Designing a minibinder against a flavodoxin

The binder covers a patch of a Eubacteriales flavodoxin where a helical stretch, rich in aromatic and other nonpolar side chains, lies beside loops carrying glycines, serines and arginines. The binder has 66 residues and meets this surface with a helix, several strands and their loops.

Target sequence: MKSIVVYYSLEGNTKYAAEKIAEMIGADLLELKPVKDYPTGKVSKFFWGGKSAVMAETPDLEPYEFDKDLYERIIIGFPIWASNITPPIRTFIKENDIRDKKIAVFACQGGSGAEKAFEKLKAFIGVDSFEKEMILIDPKRRPSEENENKIEEFCEVM

Starting binder: QSEEERRAEYLYEEFSDLVEDNDYTLEYFSATLTKNGDFFVELKVTDDDTGEEIEMELTIYFPYFN

The two are predicted to dock like this:
């Protein structure tokens, strides 16, 4: 089964997980890159990132190549901002109708909110369920055996 | 004043300054230390230009708090 991992990452946690998943299951990788970078200042990154997510923004992305007809499974990864879908993922879904694919999702969070974000993502894509859901606690910033075990379990039977 | 209270007050001051400088009103702010050493922040702002209210919950890591 041909799979692709489509992800957005600001600080590398989601990128770390995405690369590991792709290596373990032999999937392609697509990193979404917004044309306008999100702030990286102390409180400003959290406020402006959080606001953009709550406002359901759909930022412009740098050009990317994606042919959904090459894939049977799409794996979507993003960091959790304010319990919401991270805006670059919204743009990707708006530009690409993937409702006919097997969809799995993973998120990286510092605390909470991934479950709410996944429910919003199901509604935004227009599907009732995902094949798999995985929630990690900052796997690059806070390495742990628990995160690694979750990644291994997520990759099983894929 | 505990170290946790000092750090929470710093976050309040930084967020308050940021939102006021950008024409928002800070209506609510709460910062609570999590088990991981991060802060769980709840806040509500009003956009002074549009009147729109925005509520957020954030998990904030500052290297200077660790």
């Amino acid at each position: 089964m041909k799979s692709i991992v489509v992800y957005y990452s600001l600080e590398g946690n989601t990128k770390y997980a995405a690369e590991k998943i792709a290596e373990m299951i032999g999937a392609d990788l697509l990193e979404l890159k917004p044309v306008k970078d999100y702030p990286t200042g102390k409180v400003s990154k959290f406020f402006w990132g959080g606001k953009s997510a709550v406002m359901a923004e759909t930022p412009d992305l740098e050009p990317y190549e994606f042919d959904k007809d090459l894939y049977e499974r799409i794996i979507i990864g993003f960091p959790i901002w304010a319990s919401n879908i991270t805006p670059p993922i919204r743009t990707f879904i708006k530009e690409n109708d993937i409702r006919d694919k097997k969809i799995a999702v993973f998120a990286c969070q510092g605390g909470s909110g991934a479950e709410k974000a996944f429910e919003k993502l199901k509604a935004f894509i227009g599907v009732d369920s995902f094949e798999k859901e995985m929630i990690l606690i900052d796997p690059k910033r806070r390495p742990s055996e628990e995160n690694e075990n979750k990644i291994e379990e997520f990759c099983e039977v894929m | 004043q505990s170290e946790e209270e000092r750090r929470a007050e710093y976050l309040y001051e930084e967020f308050s300054d940021l939102v006021e400088d950008n024409d928002y009103t800070l209506e609510y702010f709460s910062a609570t230390l999590t088990k991981n050493g991060d802060f769980f922040v709840e806040l509500k702002v009003t956009d002074d230009d549009t009147g729109e209210e925005i509520e957020m919950e954030l998990t904030i890591y500052f290297p200077y708090f660790n």

All structures and changes in binding described here come from computation, not from measurement. Each mutant is compared with the parent, meaning the best design up to that point, and every mutation is in the binder.

1. I60→F changes a residue of the third strand that rests against the target's F46. The mutant ranks far lower than the parent. The new ring still meets F46 and also reaches the target's K42 and V43, so a wider reach is no guarantee of a better fit. The site probably suits a compact branched side chain better than a rigid ring. I60 stays.

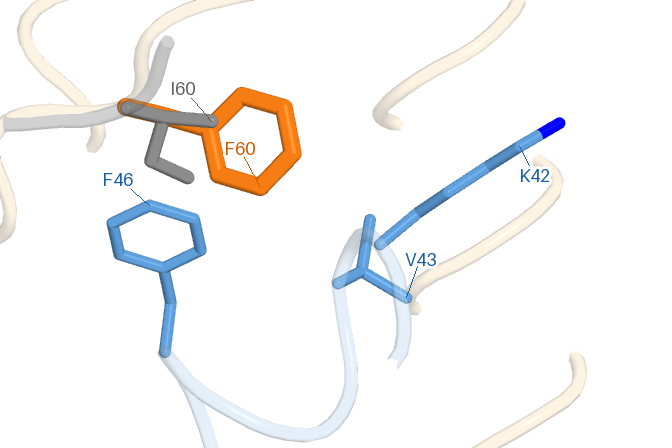
I60→F beside target K42, V43 and F46, with the old side chain in gray, the new one in orange and target residues in blue. The close-ups each come from a single predicted structure, whose polar contacts are dashed; only those that persist from model to model count as bonds in the text.

2. L58→I alters another third-strand residue in contact with the target's F46. The swap is predicted to destabilize the complex, and L58 is retained. Isoleucine also touches F46, so the contacts do not explain the loss. Its branch point, closer to the backbone, may simply fit less well.

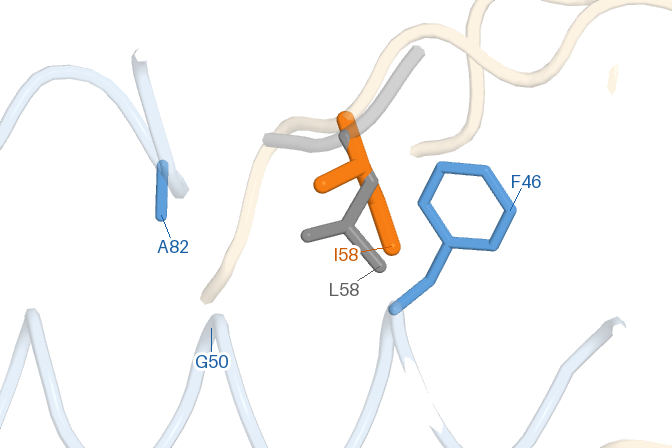
L58→I with target F46, G50 and A82.

3. I60→Y replaces the isoleucine next to the target's F46 with tyrosine. This mutant is expected to be a much weaker binder and is set aside. Its placement on the target is too uncertain for contacts to be read. Together with the phenylalanine result, this suggests that position 60 accommodates aromatic bulk poorly.

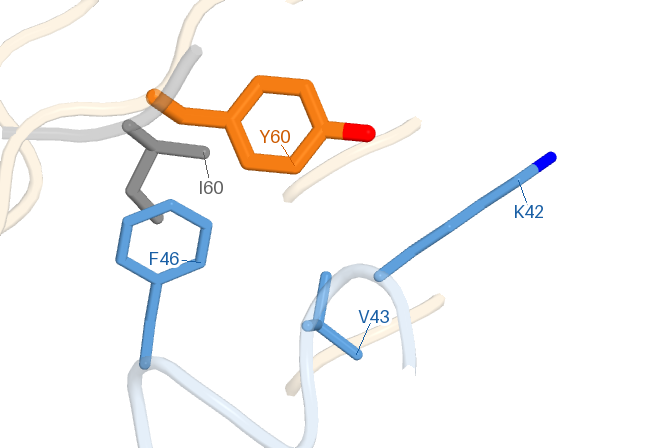
I60→Y, laid onto the parent's pose, with target K42, V43 and F46.

4. L18→S acts on the binder's helix, where leucine lies against the target's V43, S44 and F47. The mutation is predicted to destabilize the complex severely and is dropped. Serine hydrogen-bonds to the target's S44 and W48, but leucine's nonpolar contacts are gone. Elsewhere, binder L11 meets target V43, and binder I54 leaves target V54. Hydrogen bonds that water could equally supply are probably poor payment for uncovering a hydrophobic surface.

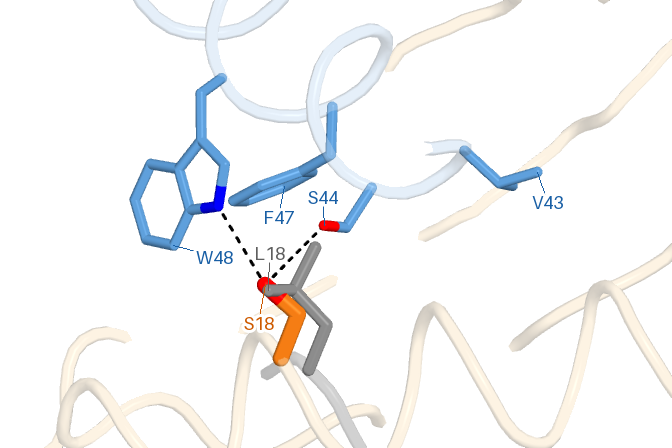
L18→S with target V43, S44, F47 and W48.

5. F62→R changes a loop residue whose ring contacts the target's K42 and V43. The mutant ranks lower, so F62 remains. The arginine makes only a glancing contact with the target's R142. Losing the ring's packing is a likely cost, and a positive charge may be unwelcome among the target's lysines and arginines.

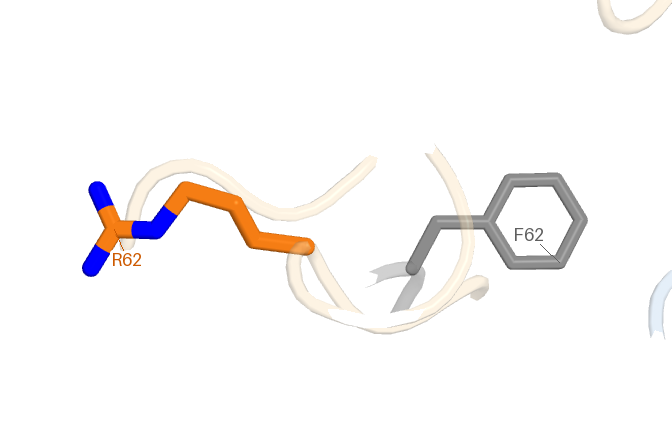
F62→R, with the parent laid onto the mutant's pose and no target residue near enough to draw.

6. E52→D shortens a third-strand side chain that leans on the target's M55. The ranking is essentially unchanged, and the parent stands. Aspartate only grazes M55, which suggests that this contact contributes little.

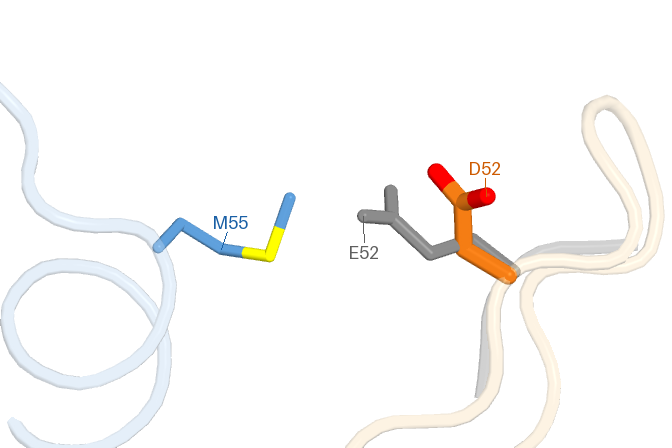
E52→D with target M55.

7. T59→N alters the third strand where it passes the target's loop residues G110 and G111. The mutation is predicted to stabilize the complex, and this mutant becomes the parent. Asparagine keeps those contacts and extends to the target's S112, hydrogen-bonding to both its backbone and its side chain. Glycine-rich loops leave their backbone accessible, and an amide that can donate and accept hydrogen bonds plausibly suits this one. The wider interface also shifts. Binder L58, Y61 and Y64 gain contacts with target A82, R142 and R141, respectively, while binder L18 leaves target S44 and binder D38 loses its salt bridges to target R141 and R142.

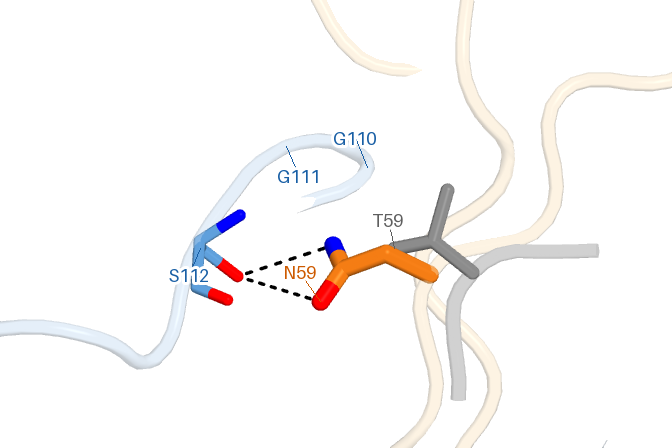
T59→N with target G110, G111 and S112.

8. Y61→W enlarges a loop aromatic that lies against the target's R142. Predicted binding is about the same, and Y61 is kept. Tryptophan meets the same arginine. Either ring can presumably offer it a flat face, with no evident return on the extra size.

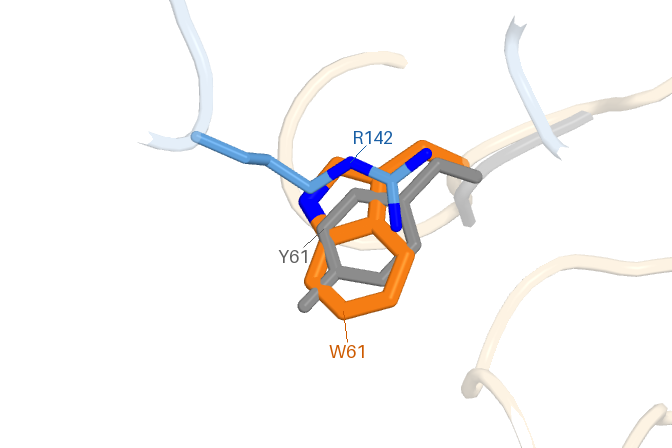
Y61→W with target R142.

9. E55→A trims a third-strand residue that only brushes the target's V54. The mutant is expected to be a weaker binder and is not taken forward. Alanine is just as marginal a contact, but binder E57 loses its hydrogen bond and packing with target S83, and binder N59 leaves target G110, although binder L18 regains target S44. The effect may be indirect, since alanine favors strands poorly and could unsettle its neighbors.

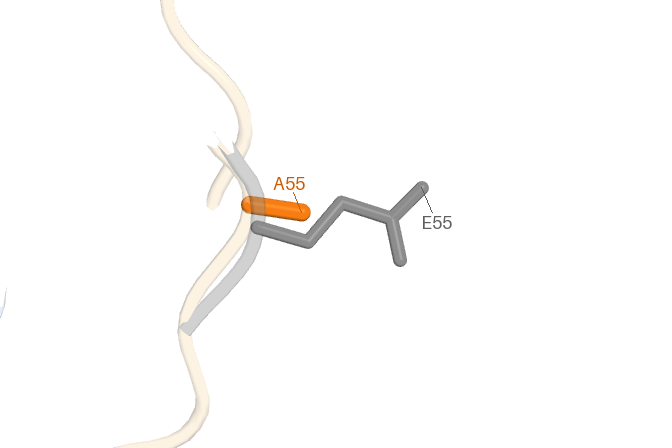
E55→A, with no target residue near enough to draw.

10. Y64→E replaces a loop tyrosine that contacts the target's R141 and R142 and hydrogen-bonds to the backbone of R141. The mutant ranks level with the parent, which stays in place. Glutamate still lies against R141 and forms salt bridges with it and with the target's K45. However, it also approaches the like-charged target E11, and binder F65 loses contact with target F46. These gains and losses may roughly cancel.

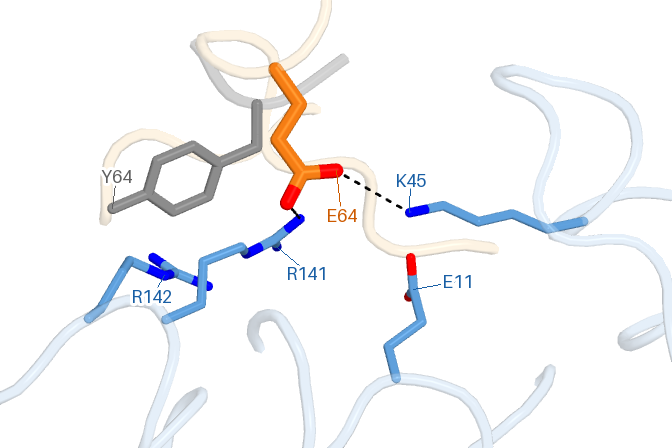
Y64→E with target E11, K45, R141 and R142.

11. N66→Q lengthens the binder's last residue, which is in only faint contact with the target's K42. No real change in stability is predicted, and N66 stays. Glutamine is equally peripheral, as might be expected at an exposed chain end.

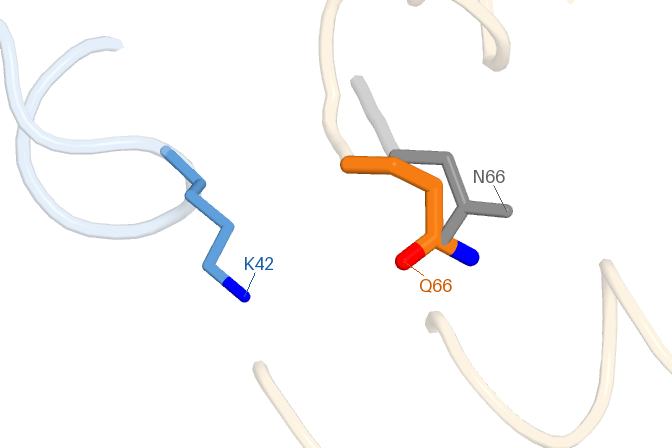
N66→Q with target K42.

12. Y61→R exchanges the ring lying against the target's R142 for an arginine. This is predicted to destabilize the complex, so the tyrosine remains. The new side chain still contacts R142 but brings like charges together. Binder E57 also loses its hold on target S83 and its salt bridge to target K116. Since tryptophan is tolerated here, charge repulsion and the loss of an aromatic face are likelier causes than length alone.

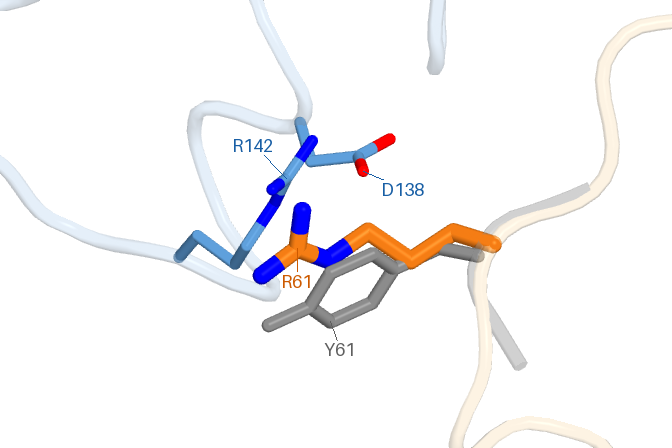
Y61→R with target D138 and R142.

13. L18→F changes the helix leucine, which in the current parent touches the target's V43 and F47. The mutant is expected to be a stronger binder and takes over as parent. Phenylalanine spans the target's V43, S44, F47 and W48. Binder Y10 gains a hydrogen bond and binder E14 a salt bridge, both to target K42, while binder E14, F15 and Y24 give up contacts with target V43, F47 and K51, respectively. Serine, leucine and phenylalanine thus form a consistent series, suggesting that this aromatic patch rewards broader nonpolar coverage.

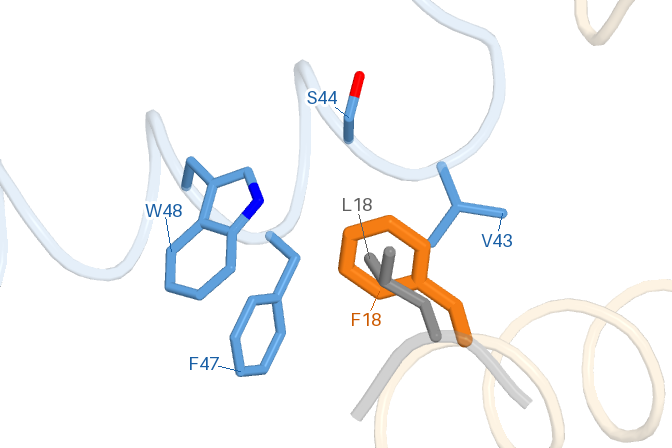
L18→F with target V43, S44, F47 and W48.

14. F40→V shrinks a second-strand residue that scarcely reaches the target's S112. The mutant ranks lower, and F40 is retained. Valine is similarly remote, but binder N59 loses contact with target G110 and G111, and binder E57 no longer nestles against target S83. New contacts of binder L43 with target F47 and binder L58 with target F46 evidently do not compensate. The ring may help support the neighboring strand against the target's loops.

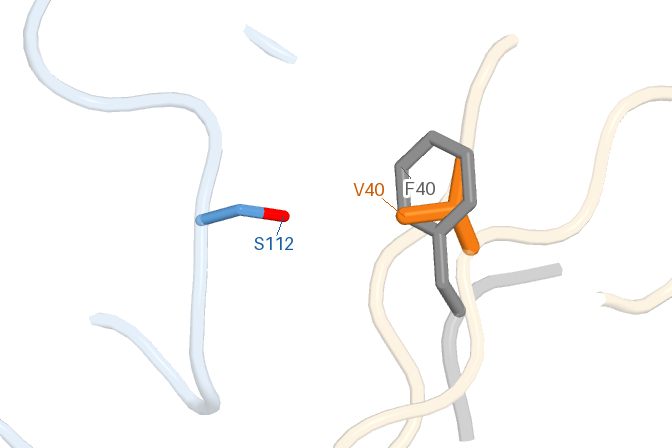
F40→V with target S112.

15. N36→Q extends a loop residue that touches the target's I137 and hydrogen-bonds through its own backbone to the target's R142. The mutant is expected to bind about as well as the parent and is not adopted. Glutamine keeps the backbone bond and trades the I137 contact for a hydrogen bond to the backbone of target G111, apparently an even exchange.

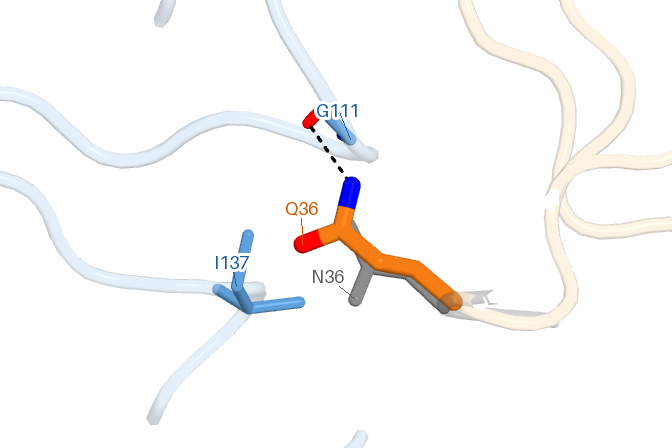
N36→Q with target G111 and I137.

16. E52→Q removes the charge from the residue beside the target's M55. The ranking hardly moves, and E52 stays. Glutamine preserves the M55 contact. Taken with the aspartate mutant, this implies that neither the charge nor the exact length matters much here.

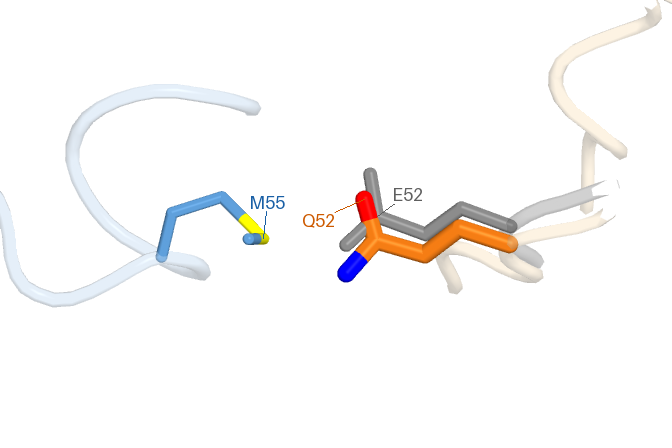
E52→Q with target M55.

17. E57→W replaces a third-strand glutamate that sits against the target's S83, hydrogen-bonds to it and forms a salt bridge with the target's K116. The mutation is predicted to destabilize the complex and is left out. Tryptophan only skims the target's A82 and S83, although binder L43 gains contact with target F47. The ring probably gives up well-matched polar interactions without finding a nonpolar surface to replace them.

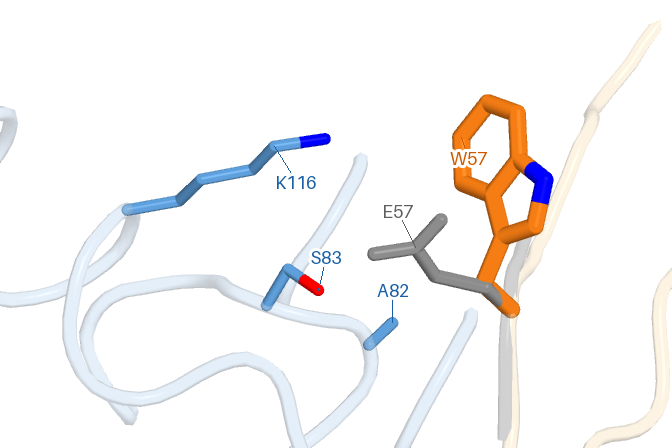
E57→W with target A82, S83 and K116.

The best design overall carries T59→N and L18→F. It ranks far higher than the starting binder, and its interface is predicted with confidence.

Final binder: QSEEERRAEYLYEEFSDFVEDNDYTLEYFSATLTKNGDFFVELKVTDDDTGEEIEMELNIYFPYFN

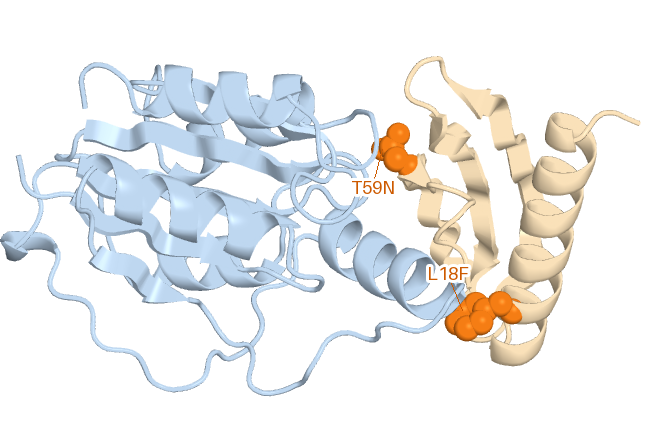
The final complex, with the target in pale blue, the binder in pale orange and the side chains that differ from the start as orange spheres.

The predictions favor a binder that covers the target's V43, F46, F47 and W48 with nonpolar side chains of suitable shape. On the binder's helix, position 18 does best with phenylalanine, flanked by F15 and V19, while binder Y10 and E14 pair with target K42. In the third strand, leucine at 58 and isoleucine at 60 are preferred over the alternatives tried. Along the target's loops the preference is polar: asparagine at binder position 59 for target G110 to S112, and glutamate at 57 for target S83 and K116. Binder position 61 favors an aromatic ring against target R142.

The predictions argue against a small polar residue at binder position 18, aromatics at 60, tryptophan at 57 and arginine at 61 or 62. They also discourage trimming binder F40 or E55, even though these make little direct contact with the target. Binder positions 36, 52, 64 and 66 tolerate the substitutions tried, with no predicted gain.